How does a small binder hold a surface that is greasy in the middle and acidic at the edges? Oily side chains must be buried against the target's aliphatic and aromatic residues, while its carboxylates and exposed backbone need charged or hydrogen-bonding partners. The target is dTDP-6-deoxy-3,4-keto-hexulose from Candidatus Planktophila lacus, and the binder is a nanobody. Every structure and outcome described here is a model's prediction; none has been measured.

Target sequence: MNDVLLQDLDVISDDRGQLTVIEIQKTFKILLSRVFFIQTDGLTTRGGHAHRLCNQIFICNSGSVNVLCSDSKEITNYYLQDSTFALFVPKGIWVELEFQSPALITVLCDQPYMEAEYIRDVESFNLEKSI

Starting binder sequence: QVQLVESGGGSVQAGGSLRLSCAASGVLSGVFAFGWFRQAPGKQREFVAAINLSSGKTYYADSVKGRFTITRDNAKNTMYLQMDSLKPEDTAVYYCNALKGIVRLLVTKYWGQGTQVTVSS

Predicted structure:
Amino acid sequence: MNDVLLQDLDVISDDRGQLTVIEIQKTFKILLSRVFFIQTDGLTTRGGHAHRLCNQIFICNSGSVNVLCSDSKEITNYYLQDSTFALFVPKGIWVELEFQSPALITVLCDQPYMEAEYIRDVESFNLEKSI
Amino acid sequence: QVQLVESGGGSVQAGGSLRLSCAASGVLSGVFAFGWFRQAPGKQREFVAAINLSSGKTYYADSVKGRFTITRDNAKNTMYLQMDSLKPEDTAVYYCNALKGIVRLLVTKYWGQGTQVTVSS
């Protein structure tokens, strides 16, 4: 999916642990406004919406997640695990998160929380993408 | 297969009104939205209005809000665009379109052949 960017993360490991760095503005050209975390205990789904205004970056800090993305023309799945990737999902992309096991996800957002900018209905999403 | 046939186009003076019709036929199961787009000579096709068939929610381009109204007649599988307070910049070929769901999150679009609207000063 051309607008979604999957960025490899460099993990520097030594006997003290691991270090991972994300240069947000350099790599993704956004300014952070909000960060939130998703912690799951096992088999579940989250998301099921698109944003009219908010761009987001998804990072799987531990465990794994399947990120389903749609632009109404195609569906693409991105598999994130153990701090190996950052997934940039721009506004206007529908996202669903599918978890098969415990996971911790960090989500970086360039908008504050505003319910009015969410699209939670599939038909509305598909219609608005056709405009 | 969805077929769309537009009608009701024509010439009118600025300030006048026209009503466009779009008759839909064929395999209509899965069609969840109708819309109107327009294309003036030398310009890209632009959105005008749409209606979601499940919710009845309507959408309008800013340039037509308050002047155009999209409605439907479910019994006849027909959609209408009432165009009031017409301006010369509304001159274009108007196209009806329909959205049909294939599976969740994927759609196909169908287009009519267009009807000319000409608004003179």
């Amino acid at each position: 999916m051309n607008d979604v960017l999957l960025q490899d993360l460099d993990v520097i490991s030594d006997d003290r642990g691991q270090l991972t760095v994300i240069e947000i503005q350099k790599t993704f050209k956004i300014l952070l406004s909000r960060v939130f975390f998703i912690q799951t205990d096992g088999l579940t789904t989250r998301g099921g919406h698109a944003h009219r205004l908010c761009n987001q970056i998804f990072i799987c800090n531990s465990g794994s997640v399947n990120v389903l993305c749609s632009d109404s023309k195609e569906i693409t799945n991105y598999y994130l695990q153990d701090s190996t990737f950052a997934l940039f999902v721009p506004k206007g992309i529908w996202v669903e998160l599918e978890f098969q096991s415990p996971a911790l996800i960090t989500v970086l957002c360039d908008q504050p929380y505003m319910e009015a900018e969410y699209i939670r209905d599939v038909e509305s999403f598909n219609l608005e993408k056709s405009i | 297969q969805v077929q769309l046939v537009e009608s009701g186009g024509g010439s009118v003076q600025a300030g006048g009104s026209l009503r466009l019709s779009c008759a839909a036929s064929g395999v209509l199961s899965g069609v969840f939205a109708f819309g109107w787009f327009r294309q003036a000579p030398g310009k890209q096709r632009e959105f005008v209005a749409a209606i979601n068939l499940s919710s009845g929610k309507t959408y309008y381009a800013d340039s037509v809000k308050g002047r155009f109204t999209i409605t439907r007649d479910n019994a006849k599988n027909t959609m209408y665009l009432q165009m009031d307070s017409l301006k010369p910049e509304d001159t274009a070929v108007y196209y009806c379109n329909a959205l049909k769901g294939i599976v969740r999150l994927l759609v196909t679009k169908y287009w009519g052949q267009g009807t000319q609207v000409t608004v003179s000063s």

Residues are numbered sequentially along each chain. In the starting model, the binder's CDR3 does much of the work. Leu105 lies against the target's Ser70, Ile75, Trp94, Val122 and Phe125, and its backbone hydrogen-bonds to Ser70. Arg104 forms a salt bridge with the target's Glu96. Phe32 in CDR1 and Tyr59 in CDR2 cover the target's Leu127, and Ser54 in CDR2 hydrogen-bonds to the target's Glu123.

## Ile51 and Ser54

What happens to the binder's affinity for the target with the substitutions Ile51 to Leu and Ser54 to Gln, both in CDR2?

Prediction: Affinity decreases by a large margin, so the starting design remains the running best. Before the change, Ile51 only grazes the target's Leu127, while Ser54 hydrogen-bonds to Glu123. The model finds no reliable placement for the variant. Gln is longer than Ser, which may disturb the polar contact, but the two substitutions are not separated.

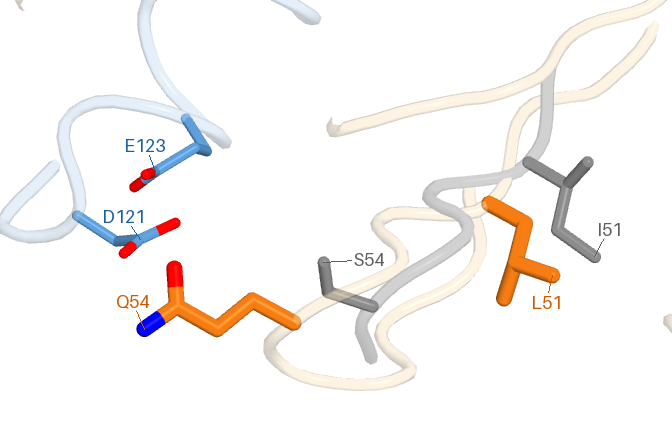
Ser54 to Gln and Ile51 to Leu near the target's Asp121 and Glu123, with old side chains in gray, new ones in orange and target residues in blue. Only one of the repeated predictions is pictured each time, with dashes for its possible hydrogen bonds; the text follows the consensus of the predictions, so the two can differ.

## Asn52 and Leu105

Are Asn52 to Ser in CDR2 and Leu105 to Phe in CDR3 harmful or helpful to the complex with the target?

Prediction: Helpful, by a plain margin; this variant becomes the running best. Phe105 keeps Leu105's contacts with the target's Ser70, Ile75, Trp94, Val122 and Phe125 but loses the backbone hydrogen bond to Ser70. Ser52 still lies near Glu123 and Leu127. Leu106 loosens from Lys73 and Glu74, and Phe37 from Ile131. The contacts, mostly kept or lost, do not explain the gain.

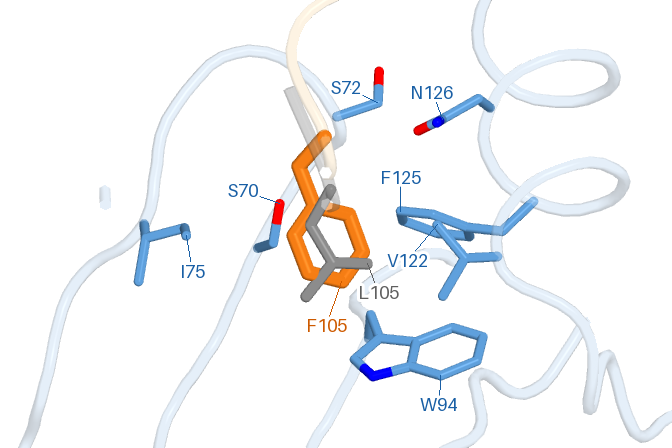
Leu105 to Phe beside the target's Ser70, Ile75, Trp94, Val122 and Phe125.

## Phe32, Phe105 and Leu106

True or false: relative to the running best, Phe32 to Leu in CDR1, with Phe105 to Ile and Leu106 to Ile in CDR3, would favor binding to the target?

Prediction: False; the variant is expected to bind far less well, and the running best stays. Phe32 had covered the target's Glu123, Asn126 and Leu127, Phe105 the greasy patch, and Leu106 had only light contact with Ser72 and Lys73. No trustworthy pose replaces these. Losing two aromatic rings may cost buried surface, though the three substitutions cannot be told apart.

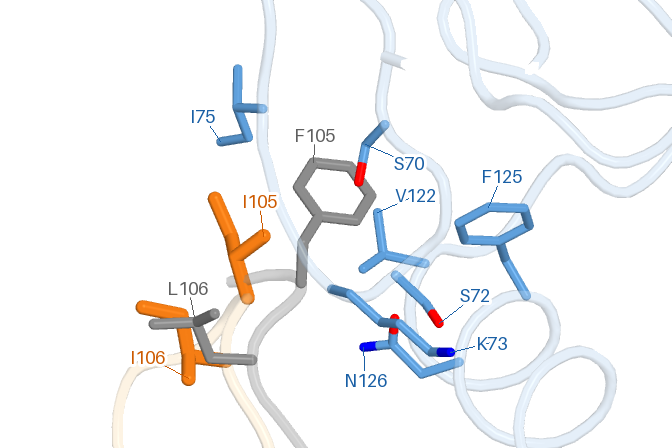
Phe105 to Ile and Leu106 to Ile, laid onto the earlier design's pose, near the target's Ser70, Lys73, Ile75, Val122 and Phe125.

## Tyr59 and Leu99

What is the effect of Tyr59 to Gln in CDR2 and Leu99 to Gly in CDR3 on affinity for the target?

Prediction: Affinity decreases strongly, and the running best is unchanged. Tyr59 had rested on the target's Leu127, Glu128 and Ile131, and Leu99 on Leu127 and Ser130. The variant has no dependable modelled pose. A likely reason is that Gln gives up an aromatic ring and Gly has no side chain to bury, leaving this edge less well covered.

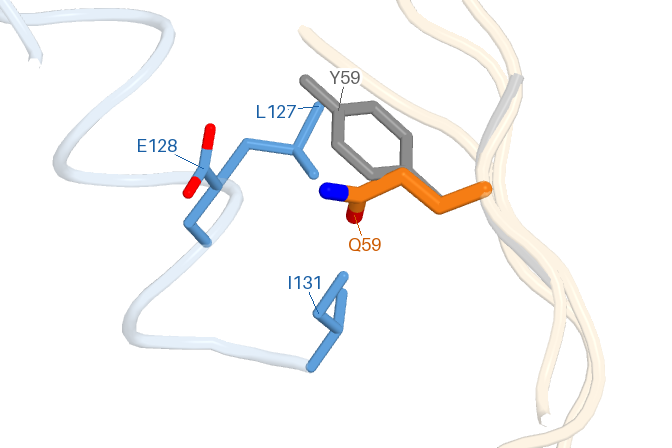
Tyr59 to Gln, laid onto the earlier design's pose, near the target's Leu127, Glu128 and Ile131.

## Arg104 and Leu106

Is the pair Arg104 to His and Leu106 to Gly, both in CDR3, harmful or helpful to the complex?

Prediction: Harmful, and severely so; the running best stands. Arg104 had paired its positive charge with the target's Glu96, while Leu106 had lightly touched Ser72 and Lys73. The model cannot place the variant with confidence. His is shorter and usually carries less positive charge than Arg, so a weakened salt bridge is a plausible cause, but Gly106 may contribute.

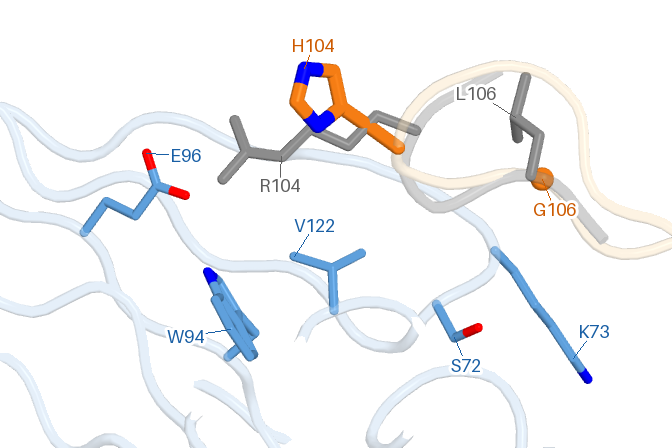
Arg104 to His and Leu106 to Gly near the target's Ser72, Lys73, Trp94, Glu96 and Val122.

## Leu99, Arg104 and Phe105

True or false: relative to the running best, Leu99 to Trp, Arg104 to His and Phe105 to Arg, all in CDR3, would favor binding to the target?

Prediction: False; binding is predicted to be much poorer, and the running best is kept. The old side chains covered the target's Leu127 and Ser130, bridged to Glu96, and filled the greasy patch around Trp94 and Phe125. The new ones have no settled position. Arg105 probably puts a charge where an oily group had been buried, though all three changes may matter.

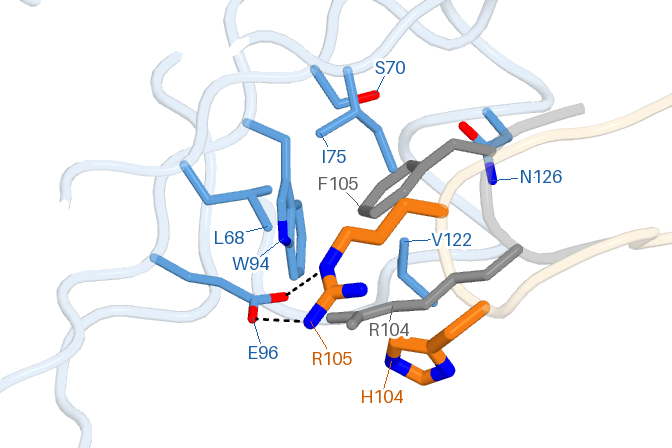
Phe105 to Arg and Arg104 to His near the target's Ser70, Ile75, Trp94, Glu96 and Val122.

## Ser52 and Phe105

How do Ser52 to Ala in CDR2 and Phe105 to Arg in CDR3 change affinity for the target?

Prediction: Affinity falls by a large margin, leaving the running best in place. Ser52 had made only slight contact with the target's Glu123 and Leu127, whereas Phe105 had covered Ser70, Ile75, Trp94, Val122 and Phe125. No confident arrangement emerges for the variant. Burying the charge of Arg105 against greasy residues is the likelier problem, but Ala52 is not tested alone.

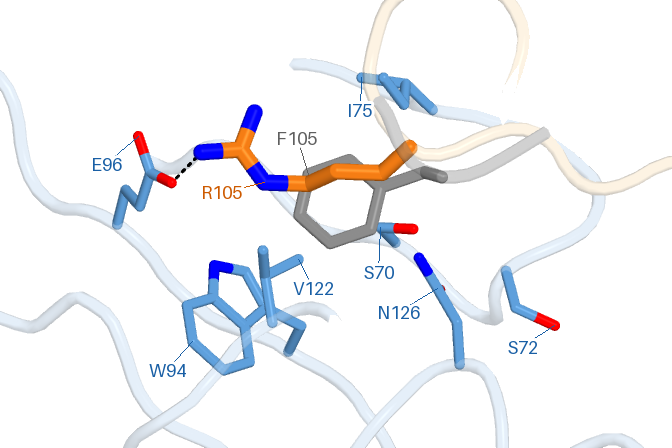
Phe105 to Arg near the target's Ser70, Ile75, Trp94, Glu96 and Val122.

## Phe32 and Phe105

Are Phe32 to His in CDR1 and Phe105 to Trp in CDR3 harmful or helpful to the complex with the target?

Prediction: Harmful, by a large margin, so the running best does not change. Phe32 had lain on the target's Glu123, Asn126 and Leu127, and Phe105 on the patch containing Trp94 and Phe125. The variant's pose is unreliable. His is more polar than Phe, and Trp is larger; either could fit poorly, and the pair does not show which matters.

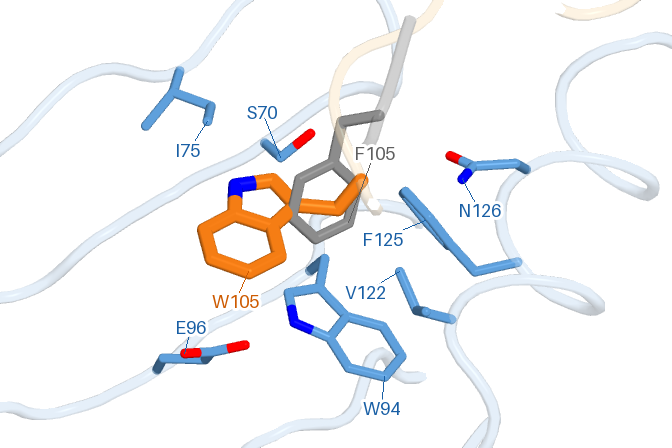
Phe105 to Trp near the target's Ser70, Ile75, Trp94, Val122 and Phe125.

## Leu99 and Phe105

True or false: relative to the running best, Leu99 to Asn and Phe105 to Tyr, both in CDR3, would favor binding to the target?

Prediction: False; the variant is predicted to be far weaker, and the running best holds. Leu99 had touched the target's Leu127 and Ser130, while Phe105 had covered the greasy patch. Neither replacement has a confident placement. Both add polarity where oily contact had existed, which may explain the loss without showing which one drives it.

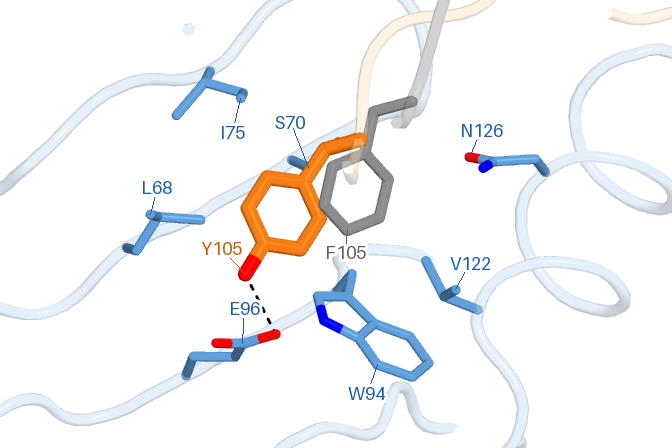
Phe105 to Tyr near the target's Ser70, Ile75, Trp94, Val122 and Asn126.

## Phe105 and Val107

What do Phe105 to Leu and Val107 to Asn, both in CDR3, do to affinity for the target?

Prediction: Affinity drops sharply, and the running best remains. Phe105 had lain over the target's Ser70, Ile75, Trp94, Val122 and Phe125, and Val107 against Asn126. The model gives no dependable pose. Leu is still greasy and also sits at 105 in the starting design, so polar Asn107 is a reasonable suspect, though not an isolated one.

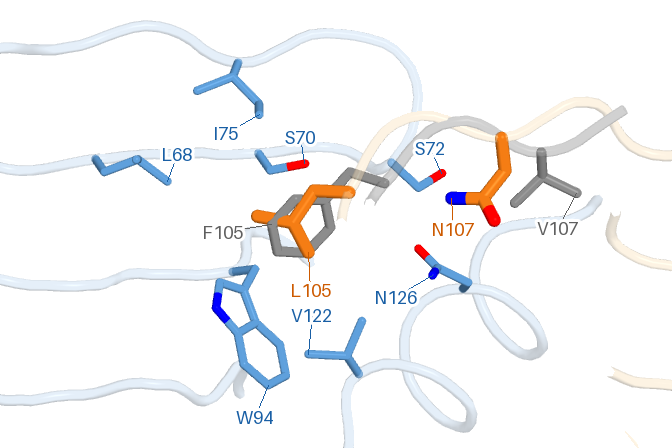
Phe105 to Leu and Val107 to Asn near the target's Ser70, Ser72, Trp94, Val122 and Asn126.

## Gly101, Val103 and Phe105

Are Gly101 to Tyr, Val103 to Gly and Phe105 to Leu, all in CDR3, harmful or helpful to the complex?

Prediction: Helpful, by a large margin; this variant becomes the running best. Tyr101 gains contact with the target's Glu123 and Asn126, where Gly101 had none. Leu105 keeps the greasy contacts and its backbone hydrogen-bonds to Ser70. Arg104's backbone also hydrogen-bonds to Asn126, and Leu106 settles on Lys73 and Glu74. Position 103 has no steady contact before or after. The added contacts plausibly help, but credit belongs to the three substitutions together.

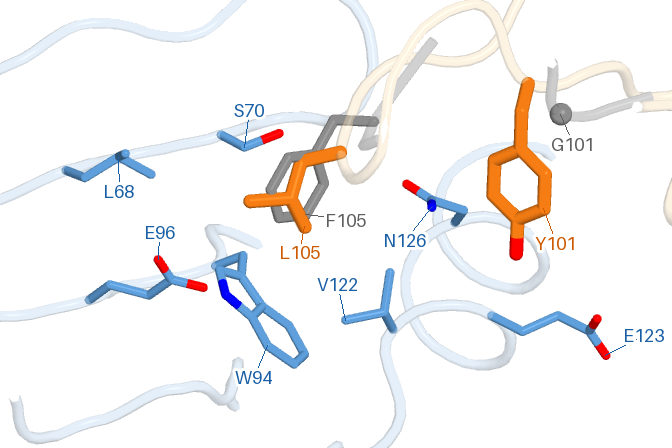
Phe105 to Leu and Gly101 to Tyr near the target's Ser70, Trp94, Val122, Glu123 and Asn126.

## Ser52 and Leu106

True or false: relative to the running best, Ser52 to Gly in CDR2 and Leu106 to Tyr in CDR3 would favor binding to the target?

Prediction: False; binding is expected to be much weaker, and the running best stays. Gly52 loses Ser52's hydrogen bond to the target's Glu123, although the backbones of Leu53 and Ser54 now bond there. Tyr106 keeps Ile75 but leaves Lys73 and Glu74. The backbone hydrogen bonds from Arg104 to Asn126 and from Leu105 to Ser70 also vanish. Tyr's greater bulk may upset CDR3, though Gly52 could share the effect.

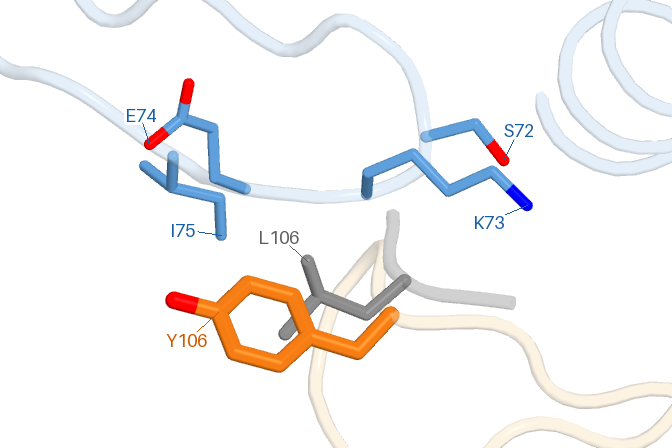
Leu106 to Tyr near the target's Ser72, Lys73, Glu74 and Ile75.

## Ser52, Arg104 and Leu105

What is the effect on affinity of Ser52 to Ala in CDR2, with Arg104 to Leu and Leu105 to Ser in CDR3?

Prediction: Affinity decreases greatly, and the running best is retained. Ser52 had hydrogen-bonded to the target's Glu123, Arg104 had bridged to Glu96, and Leu105 had filled the greasy patch. The variant yields no trustworthy pose. Leu104 cannot supply a positive charge, and Ser105 is small and polar, so both likely remove useful chemistry, in shares that remain unknown.

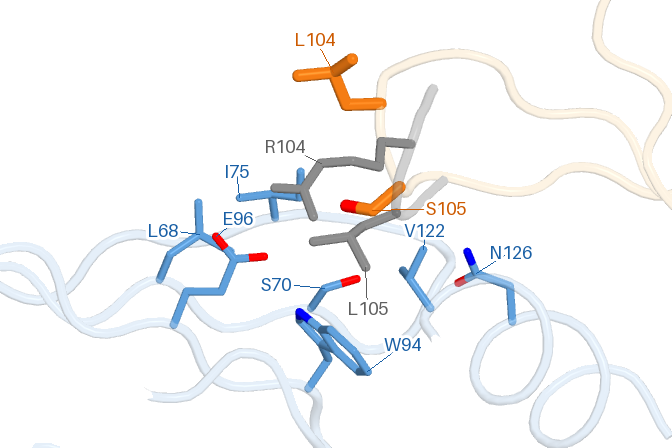
Leu105 to Ser and Arg104 to Leu near the target's Ser70, Ile75, Trp94, Glu96 and Val122.

## Leu99 and Lys109

Are Leu99 to Ile and Lys109 to Asn, both in CDR3, harmful or helpful to the complex with the target?

Prediction: Helpful, by a plain margin, making this variant the running best. Yet visible contacts shrink: Ile99 keeps the target's Ser130 but loses Leu127, and Asn109 only grazes Lys73 and Ser130, without Lys109's side-chain hydrogen bond to the Ser130 backbone. Leu105 also leaves Ile75. The contacts do not explain the improvement.

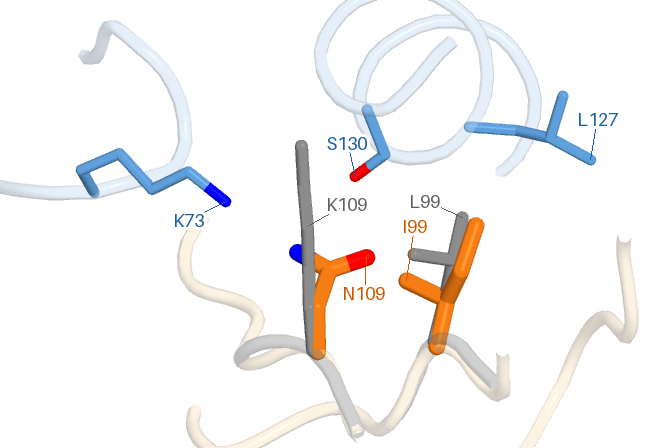
Leu99 to Ile and Lys109 to Asn near the target's Lys73, Leu127 and Ser130.

## Phe32 and Val107

True or false: relative to the running best, Phe32 to Gln in CDR1 and Val107 to Phe in CDR3 would favor binding to the target?

Prediction: False; the variant is predicted to bind far less well, so the running best stands. Phe32 had covered the target's Glu123, Asn126 and Leu127. Val107 had touched Asn126 and shared a backbone hydrogen bond with Ser72. No reliable pose shows what follows. Gln is polar where Phe was greasy, and Phe107 is bulkier than Val; either may be at fault.

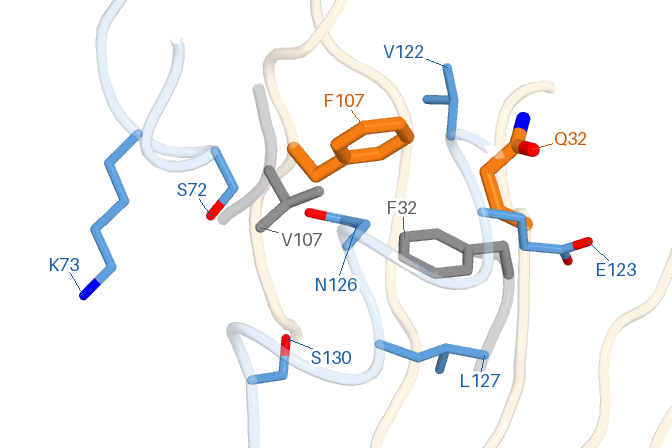
Val107 to Phe and Phe32 to Gln near the target's Ser72, Glu123, Asn126 and Leu127.

## Gly103 and Asn109

How do Gly103 to Thr and Asn109 to Lys, both in CDR3, affect affinity for the target?

Prediction: No discernible effect on affinity, and the running best is kept. Thr103 gains a faint touch on the target's Ile75. Lys109 regains contact with Ser130 and a side-chain hydrogen bond to its backbone. These extra contacts bring no predicted benefit, perhaps because they lie at the interface's edge.

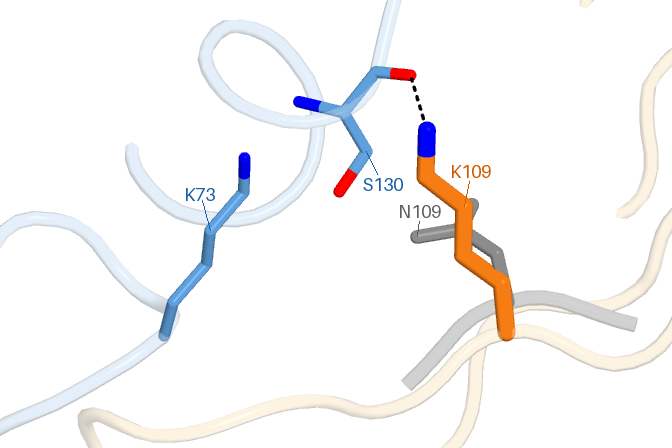
Asn109 to Lys near the target's Lys73 and Ser130.

## Phe32 and Leu105

Are Phe32 to Tyr in CDR1 and Leu105 to Met in CDR3 harmful or helpful to the complex?

Prediction: Harmful, by a large margin, and the running best is unchanged. Phe32 had covered the target's Glu123, Asn126 and Leu127; Leu105 had lain on Ser70, Trp94, Val122 and Phe125, with a backbone hydrogen bond to Ser70. The model offers no confident replacement pose. Tyr adds a polar hydroxyl and Met is more flexible than Leu, but neither effect is isolated.

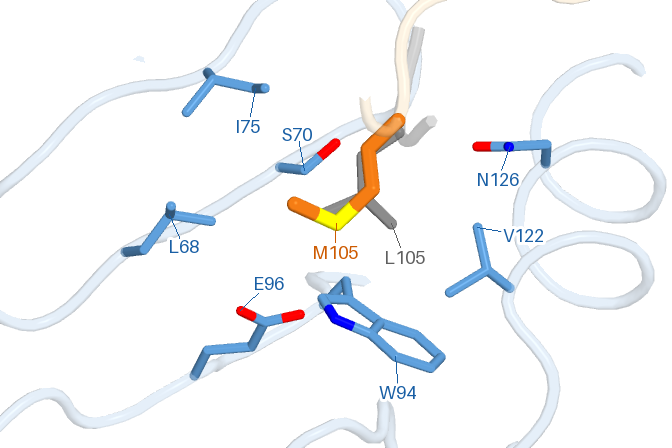
Leu105 to Met near the target's Ser70, Ile75, Trp94, Val122 and Asn126.

## The overall best

Which design leads at the end? It is the variant that brought in Ile99 and Asn109, which also carries Ser52, Tyr101, Gly103 and Leu105. It is predicted to be far better than the starting design.

Final binder sequence: QVQLVESGGGSVQAGGSLRLSCAASGVLSGVFAFGWFRQAPGKQREFVAAISLSSGKTYYADSVKGRFTITRDNAKNTMYLQMDSLKPEDTAVYYCNAIKYIGRLLVTNYWGQGTQVTVSS

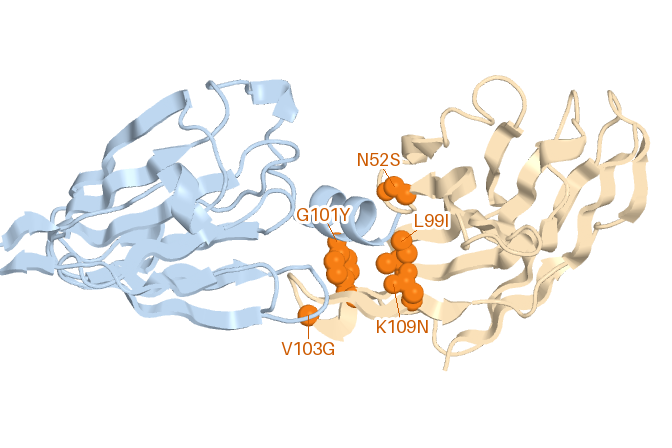
The whole final complex, with the target in pale blue, the binder in pale orange, and side chains that differ from the start as orange spheres.

## What this target wants from a binder

What do the predictions favor? At position 105, they favor a greasy side chain against the target's Ser70, Trp94, Val122 and Phe125. Leu serves in the final design and Phe in an earlier running best. Variants with Arg, Ser, Tyr, Trp, Ile or Met there all fare far worse, but always alongside other substitutions.

Position 104 favors Arg, whose positive charge meets the target's Glu96; His and Leu appear only in poor variants. Phe32 and Tyr59 supply aromatic cover around Leu127, and every variant that replaces either loses heavily, again never in isolation. Leu106 and Val107 are best left as modest greasy residues. Ser52 and Ser54 suit the acidic Glu123 as small hydrogen-bonding partners, while Tyr101 adds contact with Asn126.

The edge is less clear. Ile99 belongs to the final design, whereas Gly, Trp and Asn there accompany large losses. Position 109 seems to tolerate both Asn and Lys. The predictions advise against placing charge in the greasy patch, removing Arg104's charge, or judging a variant by its number of contacts alone.